Biochemist: The target is a MaoC-like protein from Leptospira: MKENDAFEEEVIFSQEDVRKYADMSGDYNPIHFDSEYTKKTIFKFPIMHGLIGASAFSRILGTIFPGEGTIYRKQSLNFIQPMFVEQKYKVILKIMEIDSIKGSARIETKIINLEGSVVLSGEAIVYNEKFKFG

The starting nanobody, numbered sequentially along its chain, is: QVQLQESGGGLVQAGGSLRLSCAASGSISGIQIYGWYRQAPGKLRELVAAILNSGTTNYADSVKGRFTISRDNAKNTVYLQMNSLKAEDTAVYYCNAAKLFWGDPKEYWGQGTQVTVSS

Co-folded model of the target and the binder:
């Protein structure tokens, strides 16, 4: 793996995913569930928990790119636009910098909508033996 | 700046139909949601229907099964098909659009179009 290598994947989240996240985290804020509540807001629909979108970064880093053996060191997140269930998004990861002595990488992590606008941005610093010299 | 221009309002007999149109122009990039609201005299403005860019829709209970919101992306136009109209549907109908940015959400309104349902 080398600097400027990138990975992208289409994702769609479901209301079941939202329910599972709430069951695990305890975050039952009605903004994520209650249709009548959200009709009275500028959103007009329930919105996803922002961290559900970010969970795609964790999955991809740990299972695909760079994959098995990845240890999360840091993650920054900028929540730019709300995300909605049953809507297509594209998750994009790009290796920006590799420290081959330490075995670490700085990876740009972002999610864009169908129109190409960024809805979630940030950066991960991860460790994996794959980034080390030989 | 976004401009929203409603059309298609008017006088209609109960049981009849109307189709409202809302043409969006200006800096429309980044709009994620369109909606129709209505306001009868002496009442609060209420959401009638909304549509996401994905095509997902949401309706007020009072209009479910009778009204349909739809969107023509090529024309940047949102429609409200209103069937089986009742006297209670008499109101000014407003087109609404939103750019939902967490730090600086923006909401845009049309001037409204009158719908009057006579018995």
């Amino acid at each position: 793996m080398k600097e400027n290598d990138a990975f992208e994947e289409e994702v769609i989240f479901s209301q079941e995913d939202v329910r599972k996240y709430a069951d695990m985290s305890g975050d039952y804020n009605p903004i994520h569930f209650d249709s009548e509540y959200t009709k009275k807001t500028i959103f007009k629909f329930p919105i996803m928990h922002g961290l559900i979108g970010a969970s795609a970064f964790s999955r991809i880093l740990g299972t695909i790119f760079p994959g098995e053996g990845t240890i999360y060191r840091k993650q920054s997140l900028n929540f730019i636009q709300p995300m909605f269930v049953e809507q297509k998004y594209k998750v994009i990861l790009k290796i920006m910098e590799i420290d081959s002595i330490k075995g670490s990488a700085r990876i740009e992590t972002k999610i864009i909508n169908l129109e190409g606008s960024v809805v979630l941005s940030g950066e991960a610093i991860v460790y994996n033996e794959k980034f080390k010299f030989g | 700046q976004v401009q929203l221009q409603e059309s298609g309002g008017g006088l209609v007999q109960a049981g009849g139909s109307l189709r409202l149109s809302c043409a969006a122009s200006g800096s429309i990039s980044g709009i994620q949601i369109y909606g129709w609201y209505r306001q009868a005299p002496g009442k609060l403005r209420e959401l009638v229907a909304a549509i996401l860019n994905s095509g997902t829709t949401n309706y007020a209970d009072s209009v479910k099964g009778r009204f349909t919101i739809s969107r023509d992306n090529a024309k940047n136009t949102v429609y409200l098909q209103m069937n089986s109209l009742k006297a209670e549907d008499t109101a000014v109908y407003y087109c609404n659009a939103a750019k939902l940015f967490w730090g600086d959400p923006k909401e845009y309104w049309g001037q409204g179009t009158q719908v009057t349902v006579s018995s």

All structures and binding effects here are computed predictions, not measurements.

The first candidate makes binder edits T57D in CDR2 and N96E in CDR3. How does it fare?

Structural biologist: The pair is predicted to be tolerated, without a gain, so the starting design remains our reference, the best so far. Binder position 57 only grazes target F45 either way. E96 turns a hydrogen bond to target K44 into a salt bridge, but binder E107 loses its own bridge to that lysine, so the changes may cancel.

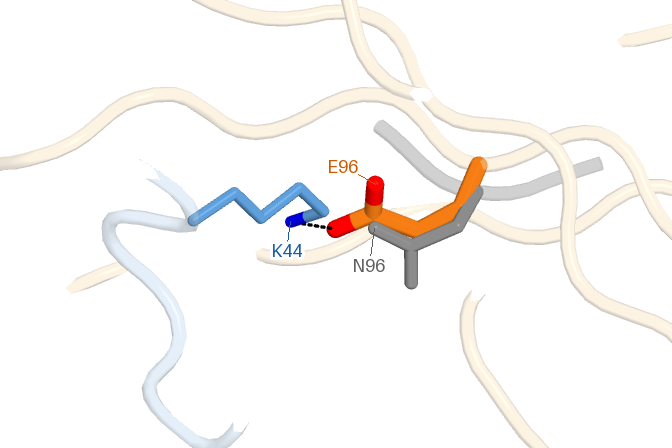
N96E beside target K44, with the old side chain gray, the new one orange and the target blue. Each close-up shows one of several predicted models, with close polar atoms joined by dashes; the text goes by what most predictions agree on, which may be fewer bonds.

Biochemist: What about L52E in CDR2 with L100A in CDR3?

Structural biologist: That is a large predicted loss. Both leucines lie against target F84, and neither replacement does. A100 also lets go of target I42, while E52 finds a hydrogen bond to target Q87. That bond probably cannot repay the lost hydrophobic contact.

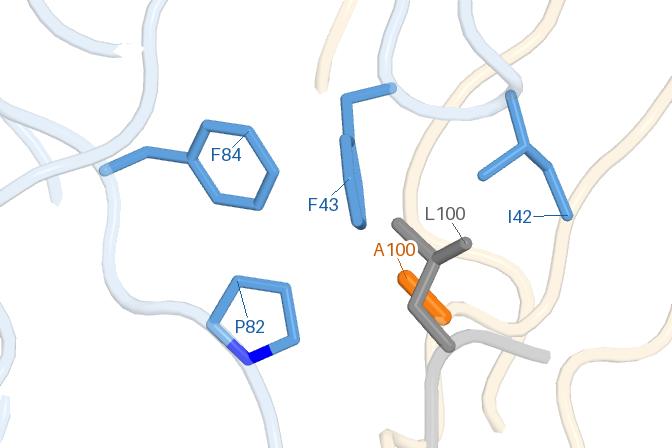
L100A with target I42, F43, P82 and F84.

Biochemist: And L100I, paired with T56P in CDR2?

Structural biologist: It makes a poorer predicted binder. Isoleucine keeps target I42, F43 and P82 but misses F84, and the proline draws back from target F45. Shape may matter at binder position 100 as well as hydrophobicity, though either edit could be responsible.

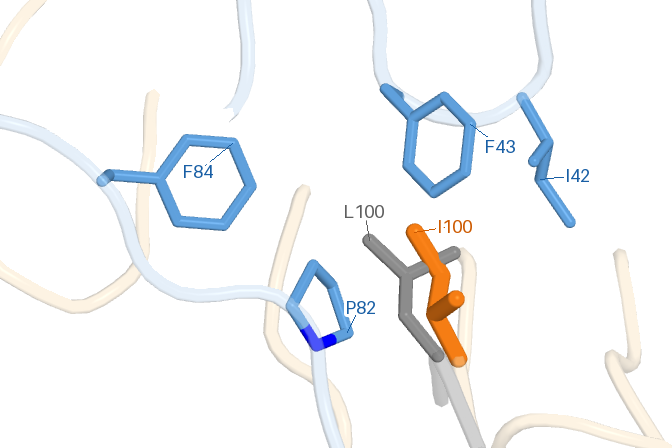
L100I with target I42, F43, P82 and F84.

Biochemist: Suppose tyrosines enter CDR1 and CDR2, as I31Y and T56Y?

Structural biologist: They are predicted to be damaging. Binder I31 only brushes target E115, and Y31 has no stable partner; Y56 still meets target F45. Elsewhere, binder S54 gains a hydrogen bond to target Q87, and binder N58 parts from target K39. These shifts don't clearly explain the loss.

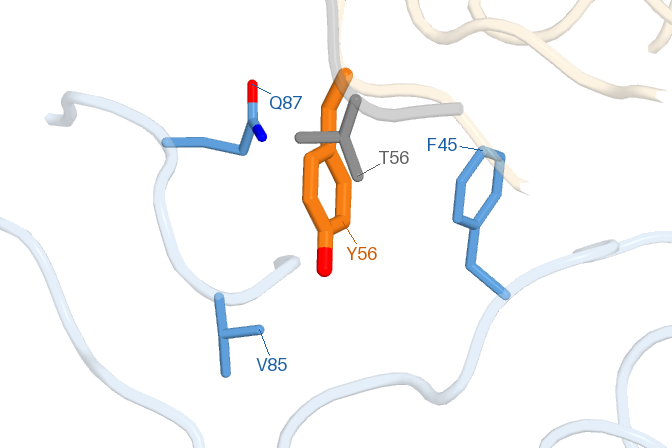
T56Y near target F45, V85 and Q87.

Biochemist: How do G35N in CDR1 and F101S in CDR3 do?

Structural biologist: The prediction is essentially unchanged, and the reference stays. N35 reaches target K44, though binder N96 loses its hydrogen bond there. S101 only skims target Q81, where the phenylalanine rested, which suggests that this ring is dispensable.

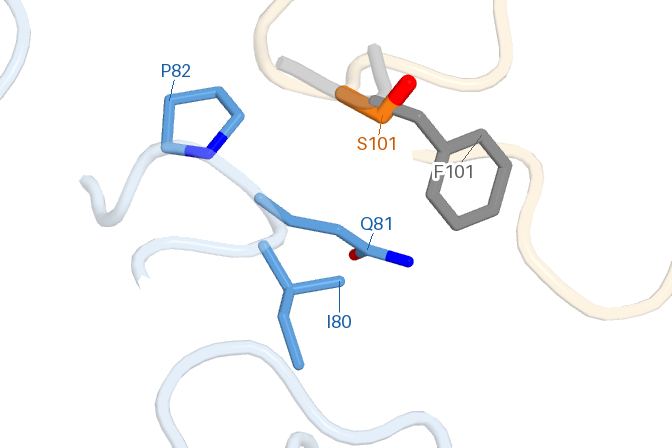
F101S beside target I80, Q81 and P82.

Biochemist: What happens with Q32L in CDR1 and W102K in CDR3?

Structural biologist: A predicted loss. The tryptophan nestles among target F43, I47 and F79 through P82, with a hydrogen bond between its backbone and that of I80. Lysine holds none of this, plausibly because a flexible, charged chain suits that largely nonpolar patch poorly. L32 also gives up the hydrogen bond to target Q81.

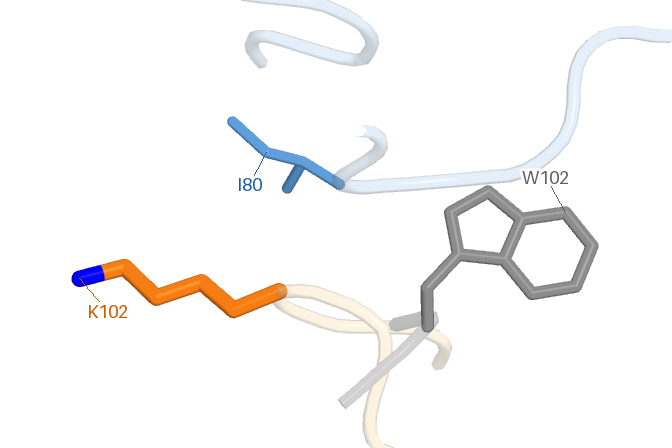
W102K near target I80, with the old binder laid onto the new pose.

Biochemist: And Q32Y together with S54Y in CDR2?

Structural biologist: This is a much poorer predicted binder. Y32 leaves target Q81 for F84, N113 and a hydrogen bond to Y89. Y54 moves from target Q87 to L114 and the backbone of E115. The new contacts look reasonable and don't explain so large a drop, though losing the Q81 bond may contribute.

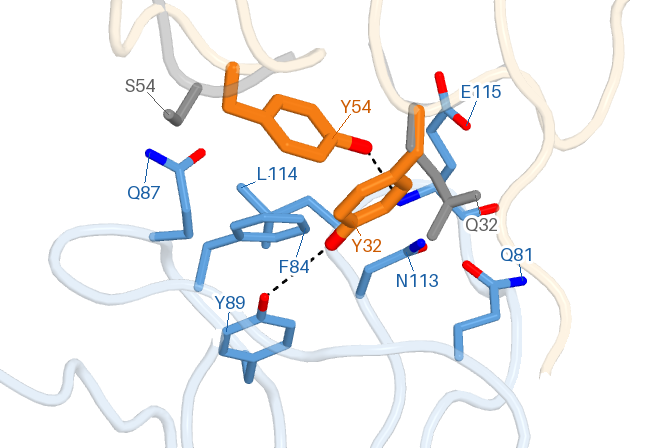
Q32Y and S54Y among target Q81, F84, Q87, Y89, N113, L114 and E115.

Biochemist: What do the alanines L52A and N96A do?

Structural biologist: They are predicted to be strongly damaging. A52 keeps target F45 but falls short of F84. A96 cannot hydrogen-bond to target K44, and the binder's framework residues Y37 and L47 lose that lysine too. Both sites may share the blame.

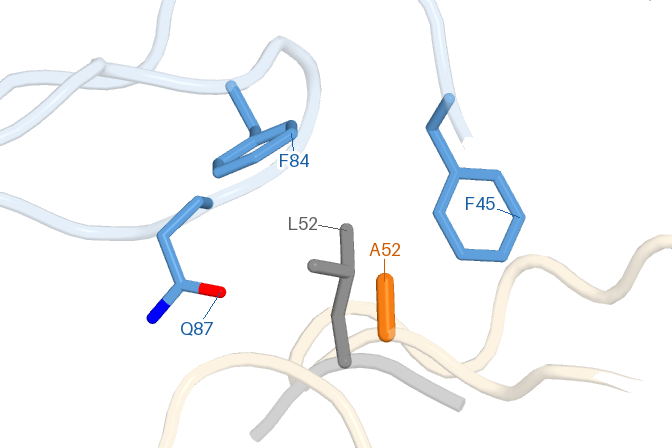
L52A with target F45, F84 and Q87.

Biochemist: How about N58L in CDR2 with L100Y?

Structural biologist: The predicted loss is large. L58 stays against target K39 and F45 but forfeits a hydrogen bond to the K44 backbone. Y100 keeps the leucine's partners and adds a hydrogen bond to the backbone of target I42. The missing bond or the bulkier ring could be costly; the contacts don't settle it.

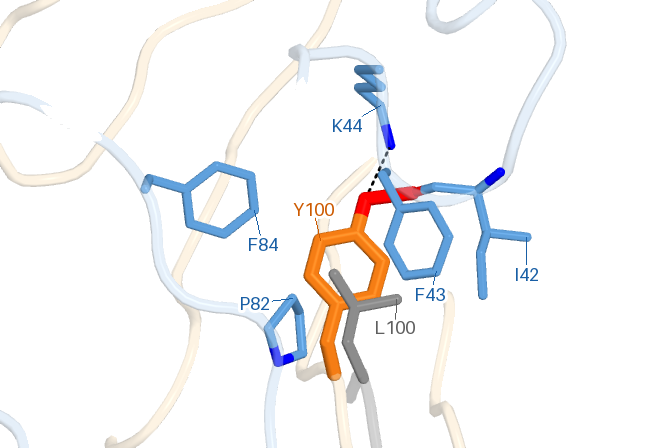
L100Y with target I42, F43, K44, P82 and F84.

Biochemist: What comes of the neighboring CDR3 edits F101N and W102Y?

Structural biologist: A predicted gain, and this candidate becomes the reference. N101 hydrogen-bonds to target Q81, which phenylalanine could only lean against. Y102 no longer reaches target I47 but retains the rest of the tryptophan's patch, including the backbone bond to I80. A polar partner for Q81 beside a retained aromatic ring may be the advantage, but neither edit is tested alone.

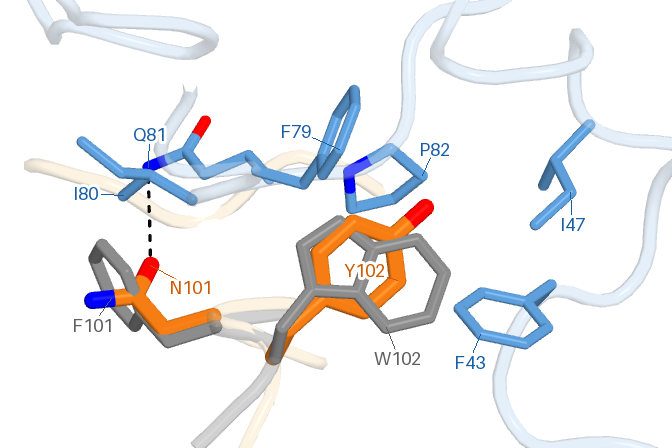
W102Y and F101N with target F43, I47 and F79 through P82.

Biochemist: With those carried forward, what about A50Y and L52V in CDR2?

Structural biologist: That gives a far poorer predicted binder. Both positions keep target F45, but Y50 loses K44 and the shorter V52 loses F84. Binder L47 also separates from target K39 and K44, as though the tyrosine props the surfaces apart. A new salt bridge from binder R71 to target E115 doesn't rescue it.

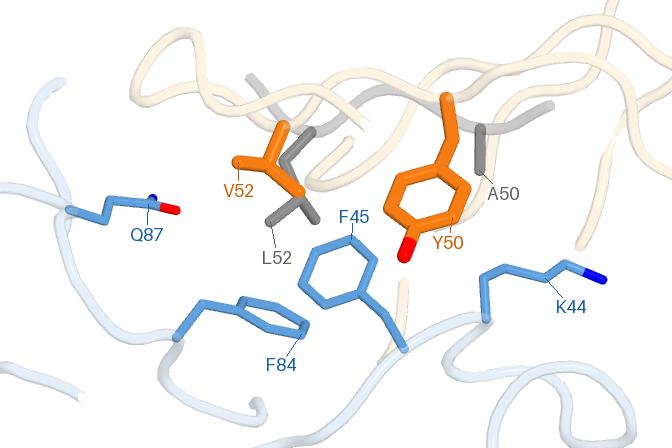
A50Y and L52V with target K44, F45, F84 and Q87.

Biochemist: And I33V in CDR1 with N58E?

Structural biologist: These are predicted to be advantageous, and both join the reference. E58 trades the hydrogen bond to the target's K44 backbone for a salt bridge with K39 and a hydrogen bond to S35, while staying against F45. V33 keeps target K44 and F45 but releases F43. Charge pairing is a tempting explanation, although the valine may contribute.

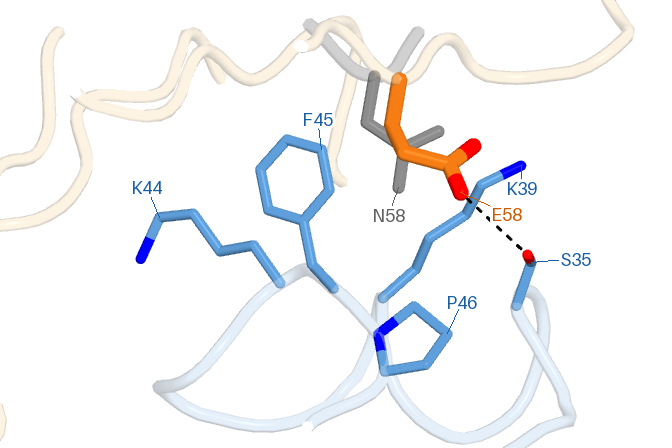
N58E among target S35, K39, K44, F45 and P46.

Biochemist: From that reference, how does A50I fare with K106F in CDR3?

Structural biologist: It is predicted to be very damaging. Binder position 106 hardly meets target I42 before or after, and I50 keeps target K44 and F45. However, binder L47, N53 and A98 lose their holds on target K44, E115 and I42, respectively. Extra bulk at 50 may shift how the nanobody sits.

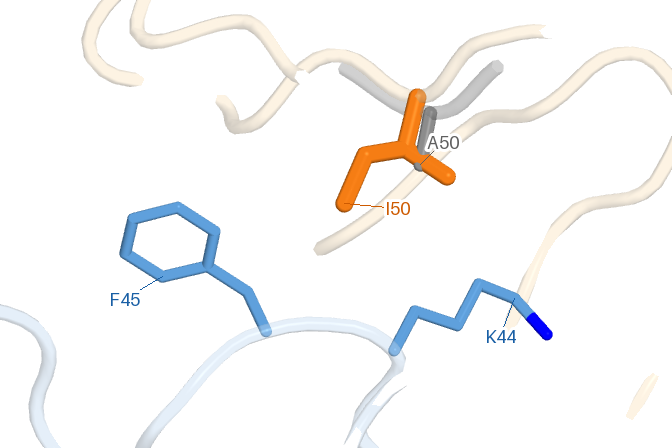
A50I beside target K44 and F45.

Biochemist: What if the edits are A50N and Y102F?

Structural biologist: The result is a predicted loss. F102 keeps the tyrosine's contacts and adds target I47, while N50 still meets target K44 and F45. Yet binder Y37 and L47 slip off K44, and binder N53 loses target E115. Every enlargement at 50 has coincided with L47 leaving K44, which points toward crowding, though the missing hydroxyl at 102 could also matter.

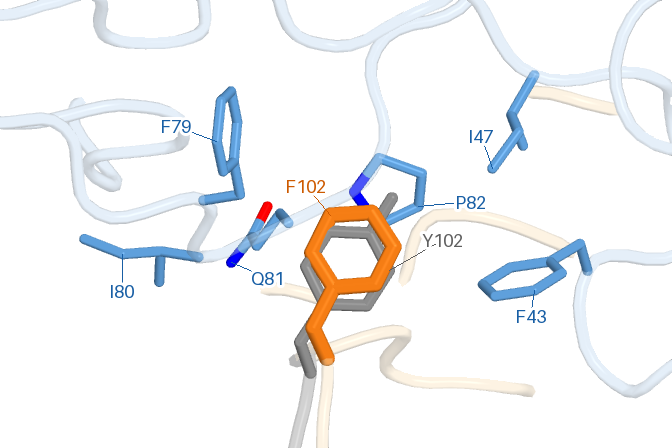
Y102F with target F43, I47 and F79 through P82.

Biochemist: How do Q32N and E58L compare with the reference?

Structural biologist: They are predicted to be tolerated, about level with it, so they aren't carried forward. N32 preserves the hydrogen bond to target Q81. L58 loses the salt bridge and the bond to target S35 but still lies along K39 and F45. Unless N32 compensates, the charge at 58 matters less than the earlier gain suggests.

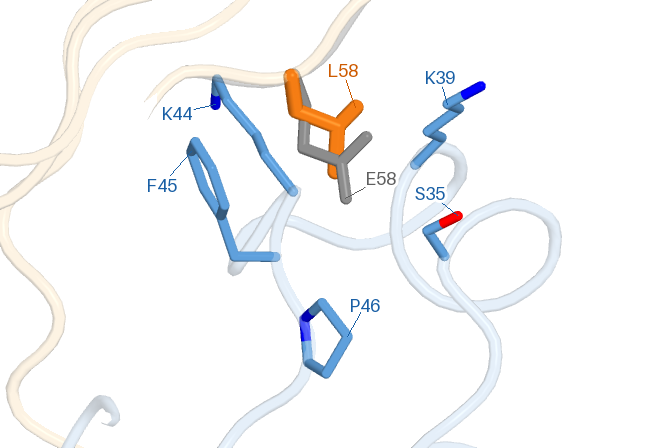
E58L among target S35, K39, K44, F45 and P46.

Biochemist: What about A98F and L100Y, both in CDR3?

Structural biologist: They bring a large predicted loss. F98 spans target I42 and F43, while Y100 leaves I42, F43 and F84 for I80 and Q81, keeping P82. Binder Y102 loses target F43 as well. The added rings seem to rearrange the loop's fit.

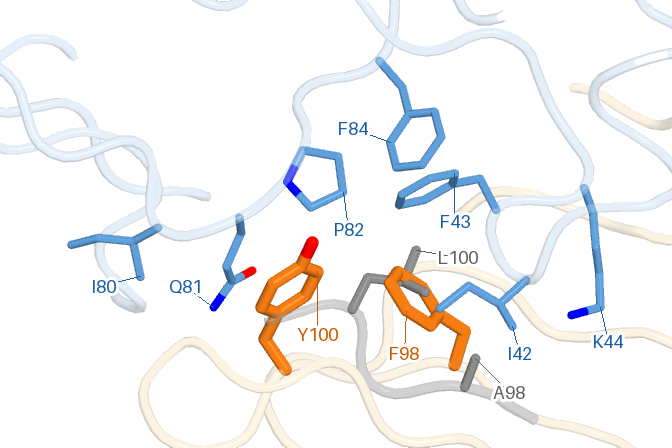
L100Y and A98F with target I42, F43, I80, Q81, P82 and F84.

Biochemist: And V33Y with G35Y in CDR1?

Structural biologist: The candidate is a much poorer predicted binder. Y33 exchanges target K44 for F43, and Y35 settles against K44. Binder A50 and N96 lose that lysine, and binder A98 loses target I42, so the large rings probably displace their neighbors.

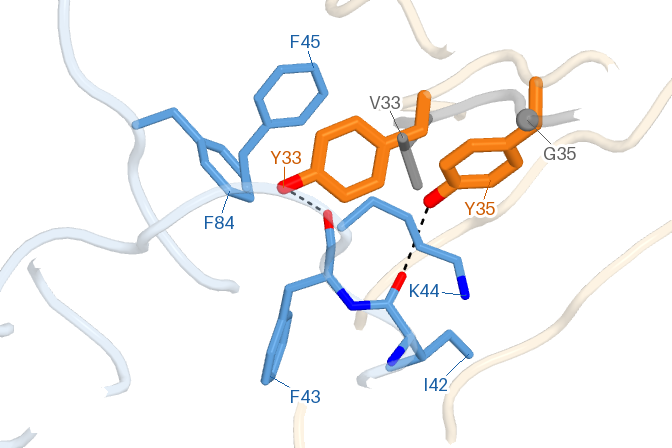
V33Y and G35Y with target I42, F43, K44, F45 and F84.

Biochemist: What does N53R in CDR2 do alongside Y102M?

Structural biologist: The pair is predicted to be damaging. R53 forms a salt bridge with target E115 in place of a hydrogen bond. M102 keeps the backbone bond to target I80 but loses F79, and binder N101 sits less snugly on target Q81. Methionine may cover this patch less well than a ring, though the arginine could carry its own cost.

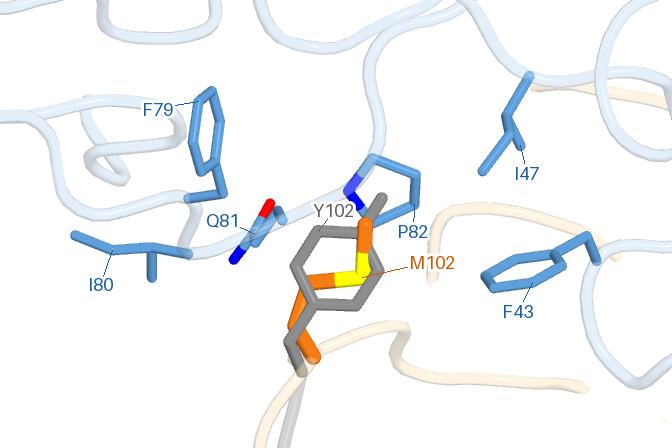
Y102M with target F43, I47 and F79 through P82.

Biochemist: Which design comes out best overall?

Structural biologist: The one carrying I33V, N58E, F101N and W102Y. It is a better predicted binder than the start, with a confidently modelled interface. Its sequence is: QVQLQESGGGLVQAGGSLRLSCAASGSISGIQVYGWYRQAPGKLRELVAAILNSGTTEYADSVKGRFTISRDNAKNTVYLQMNSLKAEDTAVYYCNAAKLNYGDPKEYWGQGTQVTVSS

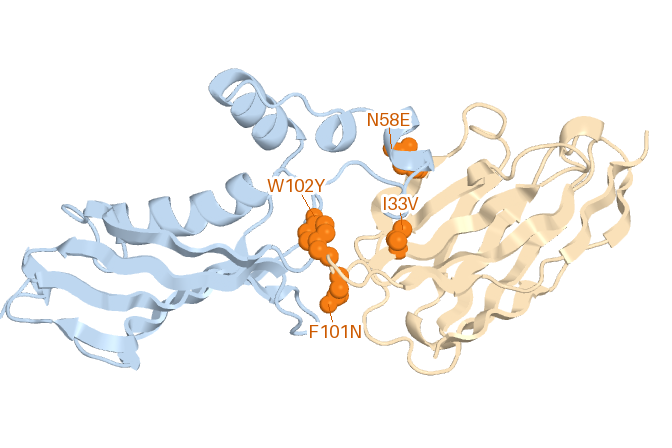
The whole final complex, with the target pale blue, the binder pale orange and the side chains that differ from the start as orange spheres.

Biochemist: So what does this target want from a binder?

Structural biologist: The edits all come in pairs, so preferences at single positions are inferences. The predictions favor a close hydrophobic fit over target I42, F43, F45, P82 and F84, with leucines at binder positions 52 and 100. They favor an aromatic at binder 102, best seen as tyrosine beside N101, with its backbone bonded to target I80.

Around that core, they favor amides at binder 32 and 101 for target Q81, and keeping binder Y37, L47, N96 and E107 gathered around target K44. Binder 58 is best served by a side chain lying along target K39 and F45: glutamate fits, and leucine can too.

They favor small residues at binder 33, 35, 50 and 98, especially alanine at 50. What they disfavor is large rings at those positions, replacing either core leucine, and giving up hydrophobic fit for an extra hydrogen bond or salt bridge.